# Substitutions in a minibinder against Legionella 8-oxo-dGTP diphosphatase

The target was 8-oxo-dGTP diphosphatase from Legionella.

Target sequence: MNVAVAVIIDAEKRVLITRRPEQASYGGLWEFPGGKLELGESPVSALMREIKEEVGLDVIDCDFLGNVHYTYDQCEVNLLIYHVTHFTGHATCRESQMDLCWADLVSLPQFEFPAANMSIIHMIRQKLYSEEMA

Starting binder sequence: SEERRREDINFLQRLLRKLGRRIAAHRRATERAEEASRDGSLSDAQKEKARNDAQDAGGQVLIVSQLAAFYRNEIRSQ

The predicted pose of the binder on its target:
Amino acid sequence: MNVAVAVIIDAEKRVLITRRPEQASYGGLWEFPGGKLELGESPVSALMREIKEEVGLDVIDCDFLGNVHYTYDQCEVNLLIYHVTHFTGHATCRESQMDLCWADLVSLPQFEFPAANMSIIHMIRQKLYSEEMA
Amino acid sequence: SEERRREDINFLQRLLRKLGRRIAAHRRATERAEEASRDGSLSDAQKEKARNDAQDAGGQVLIVSQLAAFYRNEIRSQ
């Protein structure tokens, strides 16, 4: 199963995260917005579609950041992580999310995430921190 | 740099706290799966779900443990 995931960083060096509905798997925890690829869909197309649907942003440019691979419920999951470098619009919760936050990059680890999303935070620290902190 | 080392130490501390919670959750899920395996009133599907939940909890421990090991090694090499 392939899932496109967006690391969306605004001009104030904040990352967009959303909070899962309480009744869902990992309910009440935070996550990066994104979603499953549809059959025959490219990862970037899925990213643009899901971000528009979930938070109402129009993704203009993104770069592939890396992937996170793990097993859940006997299913192999491949997260395809993209750094969104240019977008338009104002982020709102457009689906079942409980909440939405623009979190400072250095404060990001203070939020409760599923374990696989900690790997995304690690990726941000390794690949984006020097660009944001220099 | 000194700032990067300080940030890595802080992140490792958060990973270790999360690791402790994930280990406890894995132990509880494993105990539930063992109890389910001995419970004659449960269906095969119910027993399988308990085993899968324990496996998933173990996978979470592995992910956080591997991240913690990375940062421990980075800090030691500085």
């Amino acid at each position: 199963m392939n899932v496109a995931v967006a690391v969306i960083i605004d001009a104030e060096k904040r990352v967009l995260i959303t909070r899962r509905p309480e009744q869902a798997s990992y309910g009440g925890l935070w996550e990066f917005p994104g979603g499953k690829l549809e059959l025959g869909e490219s990862p970037v197309s899925a990213l643009m579609r899901e971000i528009k649907e979930e938070v109402g942003l129009d993704v203009i440019d993104c770069d592939f950041l890396g992937n996170v691979h793990y097993t859940y419920d006997q299913c192999e999951v491949n997260l395809l992580i993209y750094h969104v470098t240019h977008f338009t619009g104002h982020a709102t919760c457009r689906e079942s999310q409980m909440d939405l936050c623009w979190a400072d990059l250095v404060s990001l680890p203070q939020f409760e995430f599923p374990a696989a999303n900690m790997s995304i935070i690690h990726m941000i620290r390794q690949k984006l921190y020097s660009e944001e902190m220099a | 740099s000194e700032e990067r080392r300080r940030e890595d130490i802080n992140f490792l501390q958060r990973l270790l706290r999360k690791l402790g919670r994930r280990i406890a959750a894995h132990r509880r899920a494993t105990e539930r799966a063992e109890e389910a395996s001995r419970d004659g009133s449960l269906s095969d599907a119910q027993k399988e779900k308990a085993r899968n939940d324990a496996q998933d909890a173990g996978g979470q421990v592995l992910i956080v443990s591997q991240l913690a090991a990375f940062y421990r090694n980075e800090i030691r090499s500085q």

All structures and changes in binding reported here were predicted by computation, and none was measured.

## Phe11→Thr/Arg14→Tyr

When Phe11→Thr/Arg14→Tyr was introduced into the starting binder, predicted binding was weakened. In the binder's first helix, Phe11 had lain against target Pro109, Met118, Ile121 and Arg125, and Arg14 against target Pro109 and Gln110. The variant could not be placed reliably and was dropped. Threonine probably covered this largely hydrophobic patch poorly, although the substitutions were not separated.

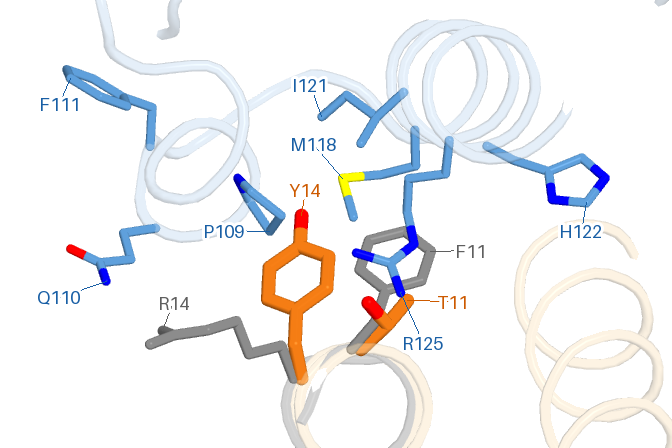
Phe11→Thr/Arg14→Tyr laid onto the earlier pose near target Pro109, Met118, Ile121 and Arg125, with old side chains gray, new ones orange and target residues blue. In every panel, a dashed line is a polar contact in that particular model; only those that persist from model to model count as bonds in the text.

## Glu7→Met/Tyr71→Val

When Glu7→Met/Tyr71→Val was modeled, the complex was greatly destabilized. Binder Glu7 had made a backbone hydrogen bond with target Arg125, while Tyr71, in the binder's second helix, had hydrogen-bonded to target His122 and Arg125. No dependable structure emerged. Valine lacks the reach and hydroxyl of tyrosine, which may account for part of the loss.

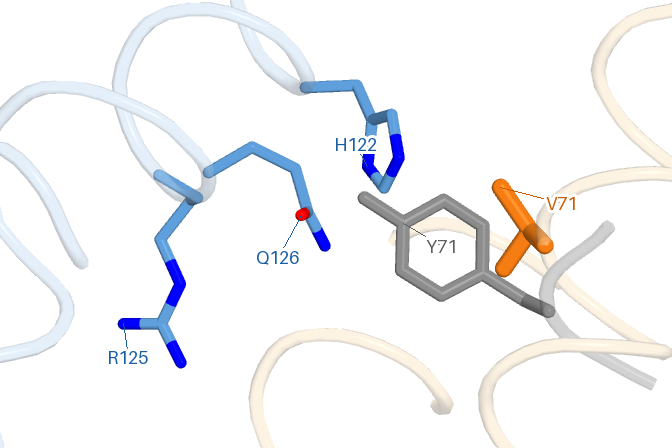
Tyr71→Val beside target His122, Arg125 and Gln126.

## Phe11→Asn/Gln60→Met

The Phe11→Asn/Gln60→Met variant was predicted to bind far more weakly than the starting design. Binder Gln60 had rested on target Ala115, but the variant's placement was too uncertain to assign new contacts. A small polar residue had again replaced binder Phe11, suggesting that the ring mattered, though methionine may also have contributed.

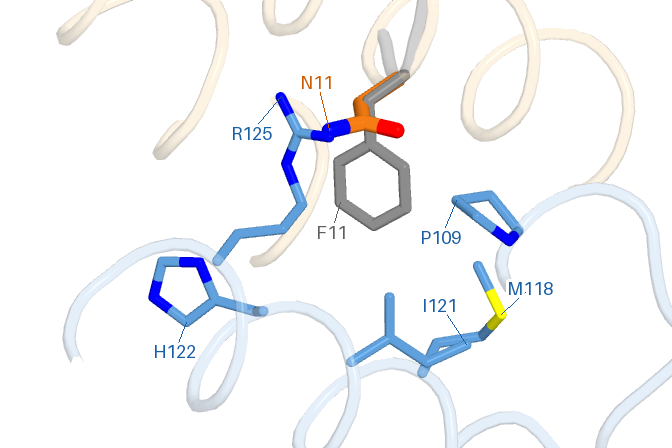
Phe11→Asn laid onto the earlier pose, with target Pro109, Met118, Ile121 and Arg125.

## Arg14→Tyr/Gln60→Glu

Arg14→Tyr/Gln60→Glu left the design a stronger predicted binder, and it became the parent sequence, the basis for further substitutions. Binder Tyr14 kept the contact with target Pro109 and exchanged target Gln110 for Met118, which binder Phe11 no longer touched. Glu60 stayed against target Ala115, hydrogen-bonded to its backbone, and both packed against and hydrogen-bonded to target Tyr26.

An aromatic ring suits proline and methionine surfaces, and a carboxylate readily accepts hydrogen bonds, so either substitution could have helped. The result also pointed to Thr11 as the likelier liability in the first variant.

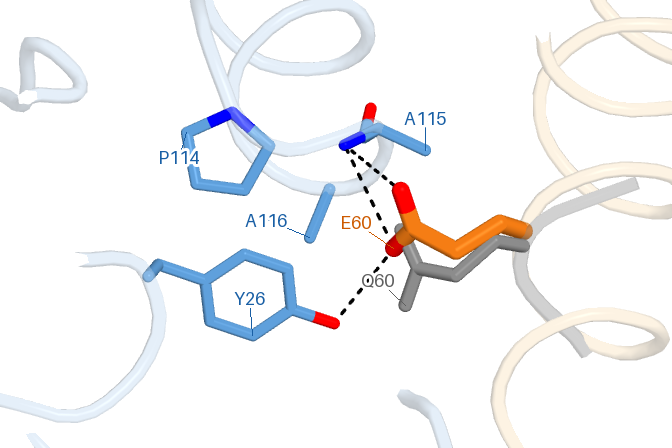
Gln60→Glu with target Tyr26, Pro114, Ala115 and Ala116.

## Asn52→Tyr/Phe70→Thr

If Asn52→Tyr/Phe70→Thr were adopted, the parent sequence was expected to remain the better binder. Binder Asn52 had hydrogen-bonded to Gln74 in a target loop, whereas tyrosine only grazed the neighboring Asp73. Farther along the second helix, binder Phe70 had leaned on target His122, and threonine found no lasting partner. Either loss could explain the decline.

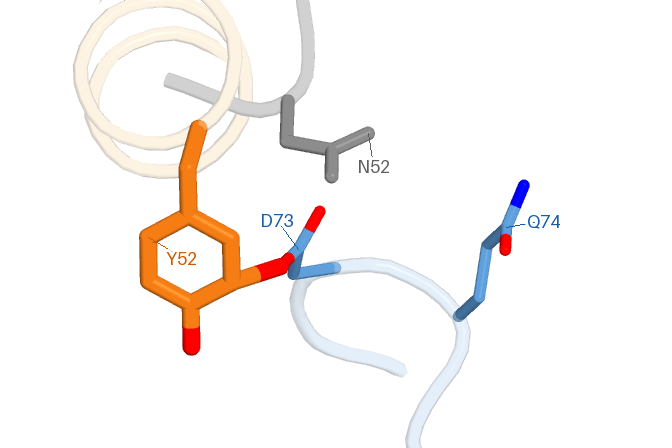
Asn52→Tyr next to target Asp73 and Gln74.

## Arg4→Gln/Val64→Ala

Introducing Arg4→Gln/Val64→Ala into the parent sequence sharply weakened predicted binding. Binder Arg4 had lain against target Tyr129, and binder Val64 against target Ala115. Their replacements only brushed target Arg125 and Met118, respectively. Shortening both side chains apparently removed useful packing, with neither share of the cost isolated.

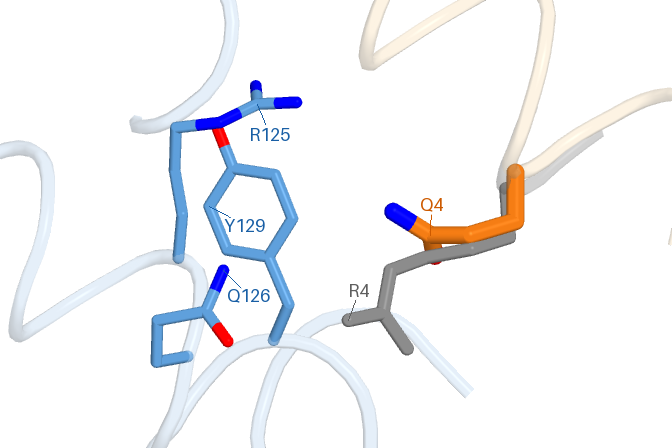
Arg4→Gln near target Arg125, Gln126 and Tyr129.

## Asp8→Glu/Tyr14→Arg

When Asp8→Glu/Tyr14→Arg was modeled, the complex was strongly destabilized. The salt bridge from binder Asp8 to target Arg125 gave way to hydrogen bonds from Glu8 to target His122 and Gln126. The restored Arg14 lost target Pro109 and scarcely reached Met118. The binder also shifted, so that its Glu7 lost the backbone hydrogen bond with target Arg125 and its Phe11 moved from target Ile121 and Arg125 to Met118 and His122. The longer acid, the missing ring or both may have disturbed the alignment of the first helix.

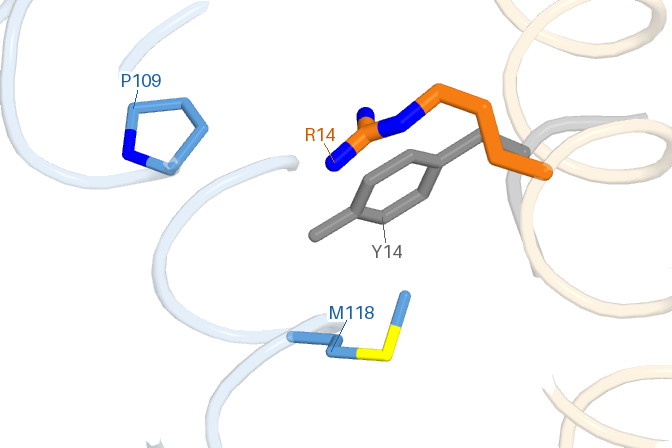
Tyr14→Arg with target Pro109 and Met118, the old binder laid onto the new pose.

## Val64→Met/Leu67→Thr

The Val64→Met/Leu67→Thr variant was a much weaker predicted binder than the parent sequence. Binder Val64 and Leu67 had faced a target helix, the former at Ala115 and the latter at Met118, Ser119 and His122. No trustworthy arrangement was found for the variant. Methionine may have crowded the small alanine, or threonine may have put a hydroxyl where a nonpolar group fitted better.

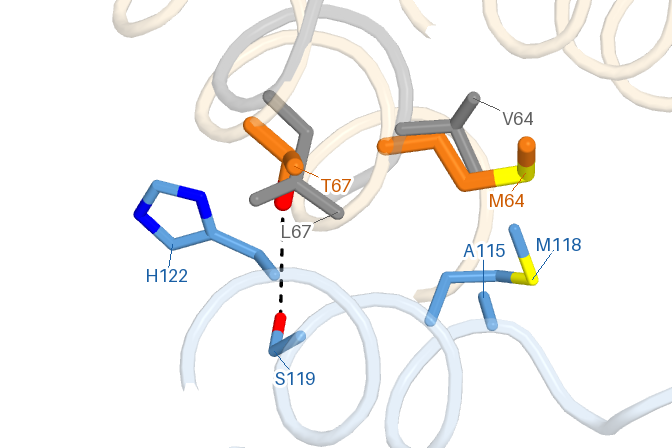
Val64→Met/Leu67→Thr opposite target Ala115, Met118, Ser119 and His122.

## Tyr14→Arg/Leu67→Gly

Tyr14→Arg/Leu67→Gly left the design a far weaker predicted binder, without a well-defined position on the target. It removed both the ring that had covered target Pro109 and Met118 and the leucine that had met target Met118, Ser119 and His122. Both binder helices thus probably lost hydrophobic packing, and glycine may also have loosened the second helix.

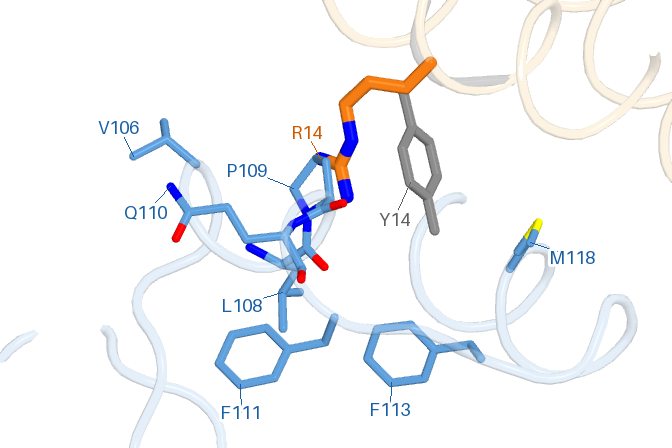
Tyr14→Arg laid onto the earlier pose, near target Pro109, Gln110, Phe111 and Met118.

## Glu48→Gln/Leu62→Arg

With Glu48→Gln/Leu62→Arg in place, the variant was expected to outperform the parent sequence, and both substitutions were carried forward. Binder residue 48 only skimmed target Gln74 before and after, and residue 62 had no persistent target contact in either form. Elsewhere, binder Arg4 came close to the like-charged target Arg125. These contacts did not explain the gain.

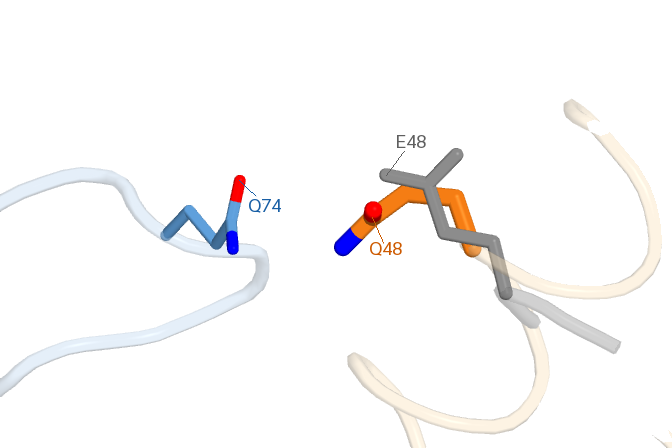
Glu48→Gln beside target Gln74.

## Ile63→Arg/Phe70→Leu

When Ile63→Arg/Phe70→Leu was introduced into the new parent sequence, predicted binding fell steeply. Binder Ile63 had sat against target Ala115, and binder Phe70 against target His122 and Gln126. The variant yielded no reliable complex. A long, charged arginine plausibly fitted poorly against the alanine, although loss of the aromatic ring could have added to the penalty.

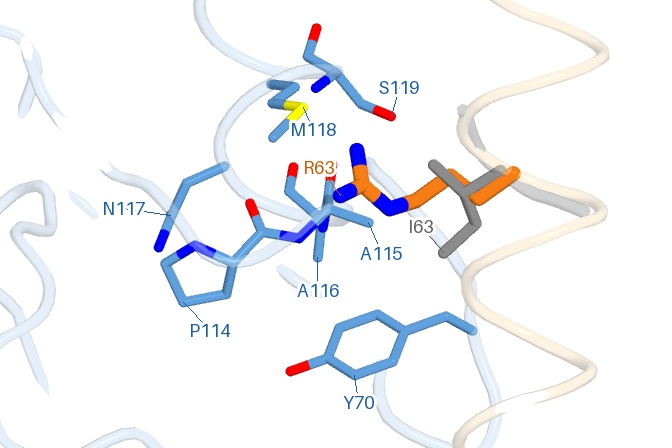
Ile63→Arg laid onto the earlier pose, with target Tyr70, Ala115, Ala116 and Ser119.

## Lys18→Ala/Leu67→Val

When Lys18→Ala/Leu67→Val was modeled, the complex was stabilized, and this variant became the parent sequence. Binder Ala18 gave up a salt bridge to target Glu112 but still touched Met118. Binder Val67 kept only target His122 among leucine's partners. In exchange, binder Leu15 and Val64 gained contact with target Met118, and binder Ile63 with target Tyr70.

Smaller nonpolar side chains may have let their neighbors settle closer to the target. Valine resembles threonine in shape, so the earlier loss with Thr67 more likely reflected its polarity, or the accompanying Met64, than its size.

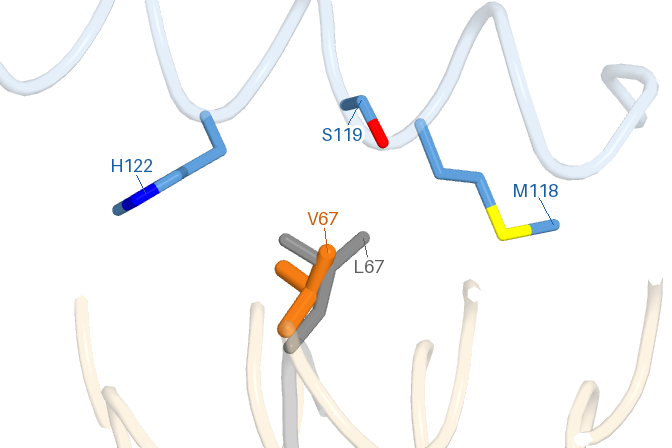
Leu67→Val facing target Met118, Ser119 and His122.

## Leu15→Phe/Arg22→Ala

The Leu15→Phe/Arg22→Ala variant was predicted to bind more weakly than the parent sequence. Binder Phe15 met target Met118 as leucine had, but Ala22 lost arginine's hydrogen bond to the backbone of target Phe113. Binder Glu60 also lost its packing against target Tyr26 and its bond to the Ala115 backbone. The missing arginine or the added bulk at position 15 may have altered how the helices were seated.

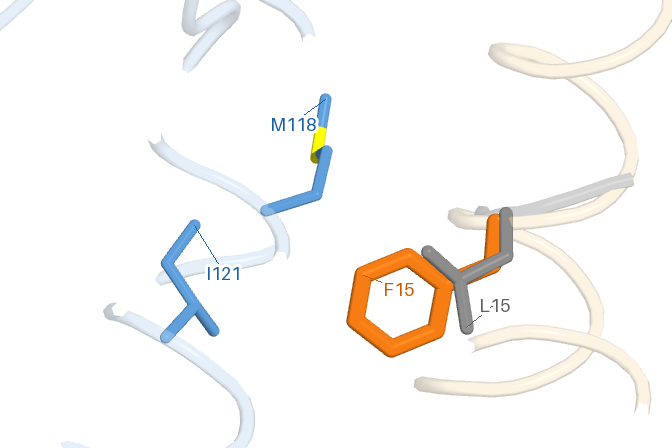
Leu15→Phe with target Met118 and Ile121.

## Glu7→Tyr/Tyr14→Leu

Glu7→Tyr/Tyr14→Leu made the design a much weaker predicted binder. Binder Tyr7 spread over target Val106, Pro109, Arg125 and Tyr129, but the hydrogen bonds that Glu7 had made with the last two were gone. Binder Leu14 still covered target Pro109 and Met118, yet lacked the bond that Tyr14 made to the target Phe111 backbone in the parent sequence. Binder Phe11, Glu60 and Ile63 also lost contacts. Nonpolar packing apparently could not stand in for the hydrogen bonds.

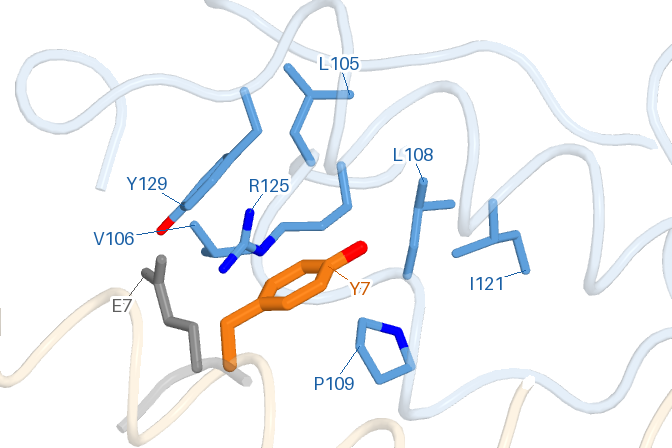
Glu7→Tyr among target Val106, Pro109, Arg125 and Tyr129.

## Glu7→Arg/Glu60→Tyr

If Glu7→Arg/Glu60→Tyr were adopted, the parent sequence was expected to be the better binder by a wide margin. The variant could not be positioned with confidence. Binder Glu7 had hydrogen-bonded with target Arg125 and Tyr129, and Glu60 with target Tyr26 and the Ala115 backbone. Arginine may have been repelled by target Arg125, while tyrosine may have been too bulky for the site of Glu60.

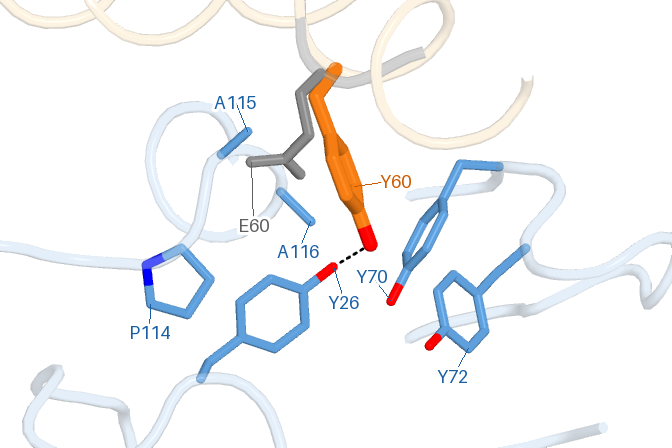
Glu60→Tyr near target Tyr26, Tyr70, Tyr72 and Ala115.

## Phe11→Leu/Asn52→His

Introducing Phe11→Leu/Asn52→His into the parent sequence greatly weakened predicted binding. Binder Leu11 touched target Pro109 instead of Ile121 and Arg125, and binder His52 stayed against target Gln74 without the hydrogen bond. Binder Glu7, Glu60 and Tyr71 also lost hydrogen bonding, although Glu7 gained a salt bridge to target Arg125. Hydrophobicity alone may have been insufficient at position 11, but the effect of histidine was not separated.

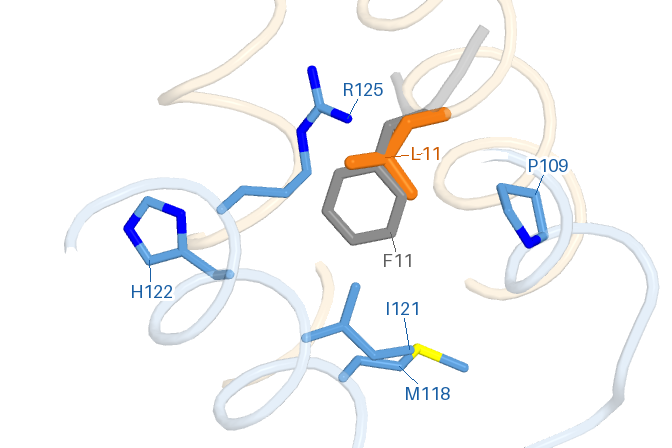
Phe11→Leu with target Pro109, Met118, Ile121 and Arg125.

## Asn10→Ala/Ile63→Thr

When Asn10→Ala/Ile63→Thr was modeled, the complex was destabilized. Binder Asn10 had made only glancing contact with target Val106 and Pro109, which alanine did not maintain. Binder Thr63 retained target Ala115 but no longer reached target Tyr70. The smaller, more polar side chain at position 63 seemed the likelier cause.

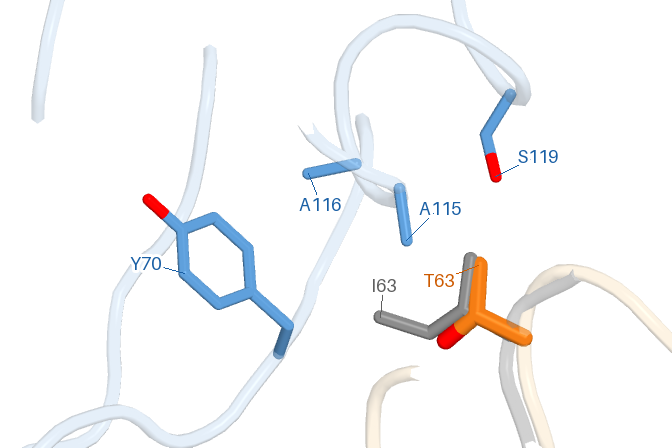
Ile63→Thr beside target Tyr70, Ala115, Ala116 and Ser119.

## Asn10→Tyr/Arg62→Lys

The Asn10→Tyr/Arg62→Lys variant was about equal to the parent sequence in predicted binding and was not retained. Binder Tyr10 gained packing against target Pro109, while Lys62, like arginine, made no sustained target contact. Binder Glu60 lost its hydrogen bond to the target Ala115 backbone, which may have offset any benefit of the new ring.

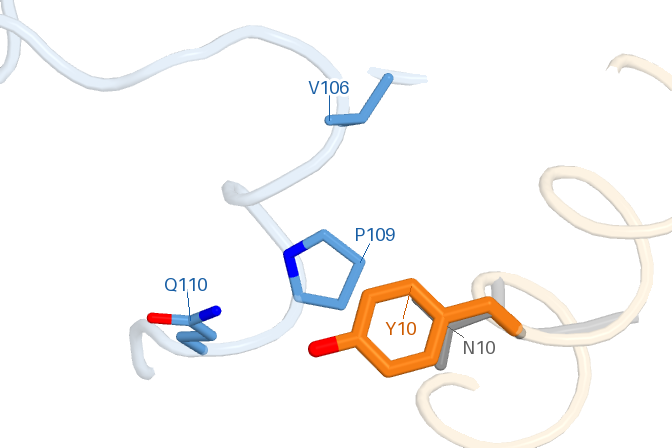
Asn10→Tyr near target Val106, Pro109 and Gln110.

## The resulting design and its interface

The best design carried Arg14→Tyr/Gln60→Glu, Glu48→Gln/Leu62→Arg and Lys18→Ala/Leu67→Val. It was predicted to bind far better than the starting design, and its interface was modeled with confidence.

Final binder sequence: SEERRREDINFLQYLLRALGRRIAAHRRATERAEEASRDGSLSDAQKQKARNDAQDAGGEVRIVSQVAAFYRNEIRSQ

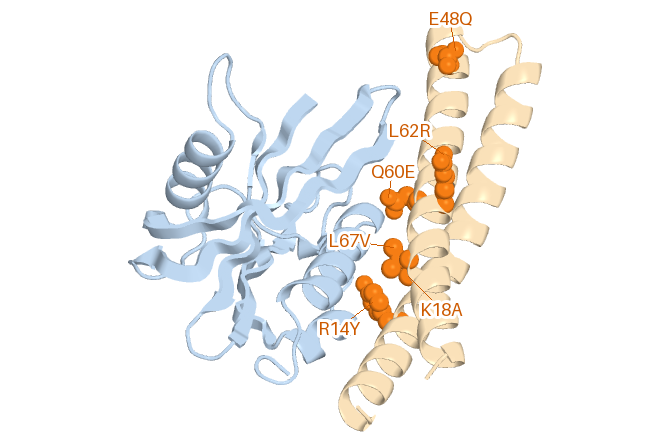
The whole final complex, with the target pale blue, the binder pale orange and side chains that differ from the start as orange spheres.

Because substitutions came in pairs, preferences at single positions remained inferences. On the binder's first helix, the predictions favored aromatic residues at positions 11 and 14: phenylalanine against target Ile121 and Arg125, and tyrosine against target Pro109 and Met118, with a hydrogen bond to the Phe111 backbone. They also favored the acids Glu7 and Asp8 near target Arg125, and nonpolar Leu15 and Ala18 around target Met118. Binder Arg21 and Arg22 engaged the target loop at Glu112 and Phe113.

On the second helix, the predictions favored hydrogen-bonding groups at positions 52 and 60, with asparagine facing target Gln74 and glutamate facing target Tyr26 and the Ala115 backbone. Compact hydrophobic residues suited the middle, where binder Ile63, Val64 and Val67 covered target Tyr70, Ala115, Met118 and His122. The rings of binder Phe70 and Tyr71 completed the interface at target His122, Arg125 and Gln126.

The predictions disfavored variants that removed these aromatic rings, replaced the binder's hydrogen-bonding residues at positions 7, 22 or 52, or put tyrosine at 60. They likewise argued against polar side chains at 63 and 67, glycine at 67, and either alanine or methionine in place of the valine at 64.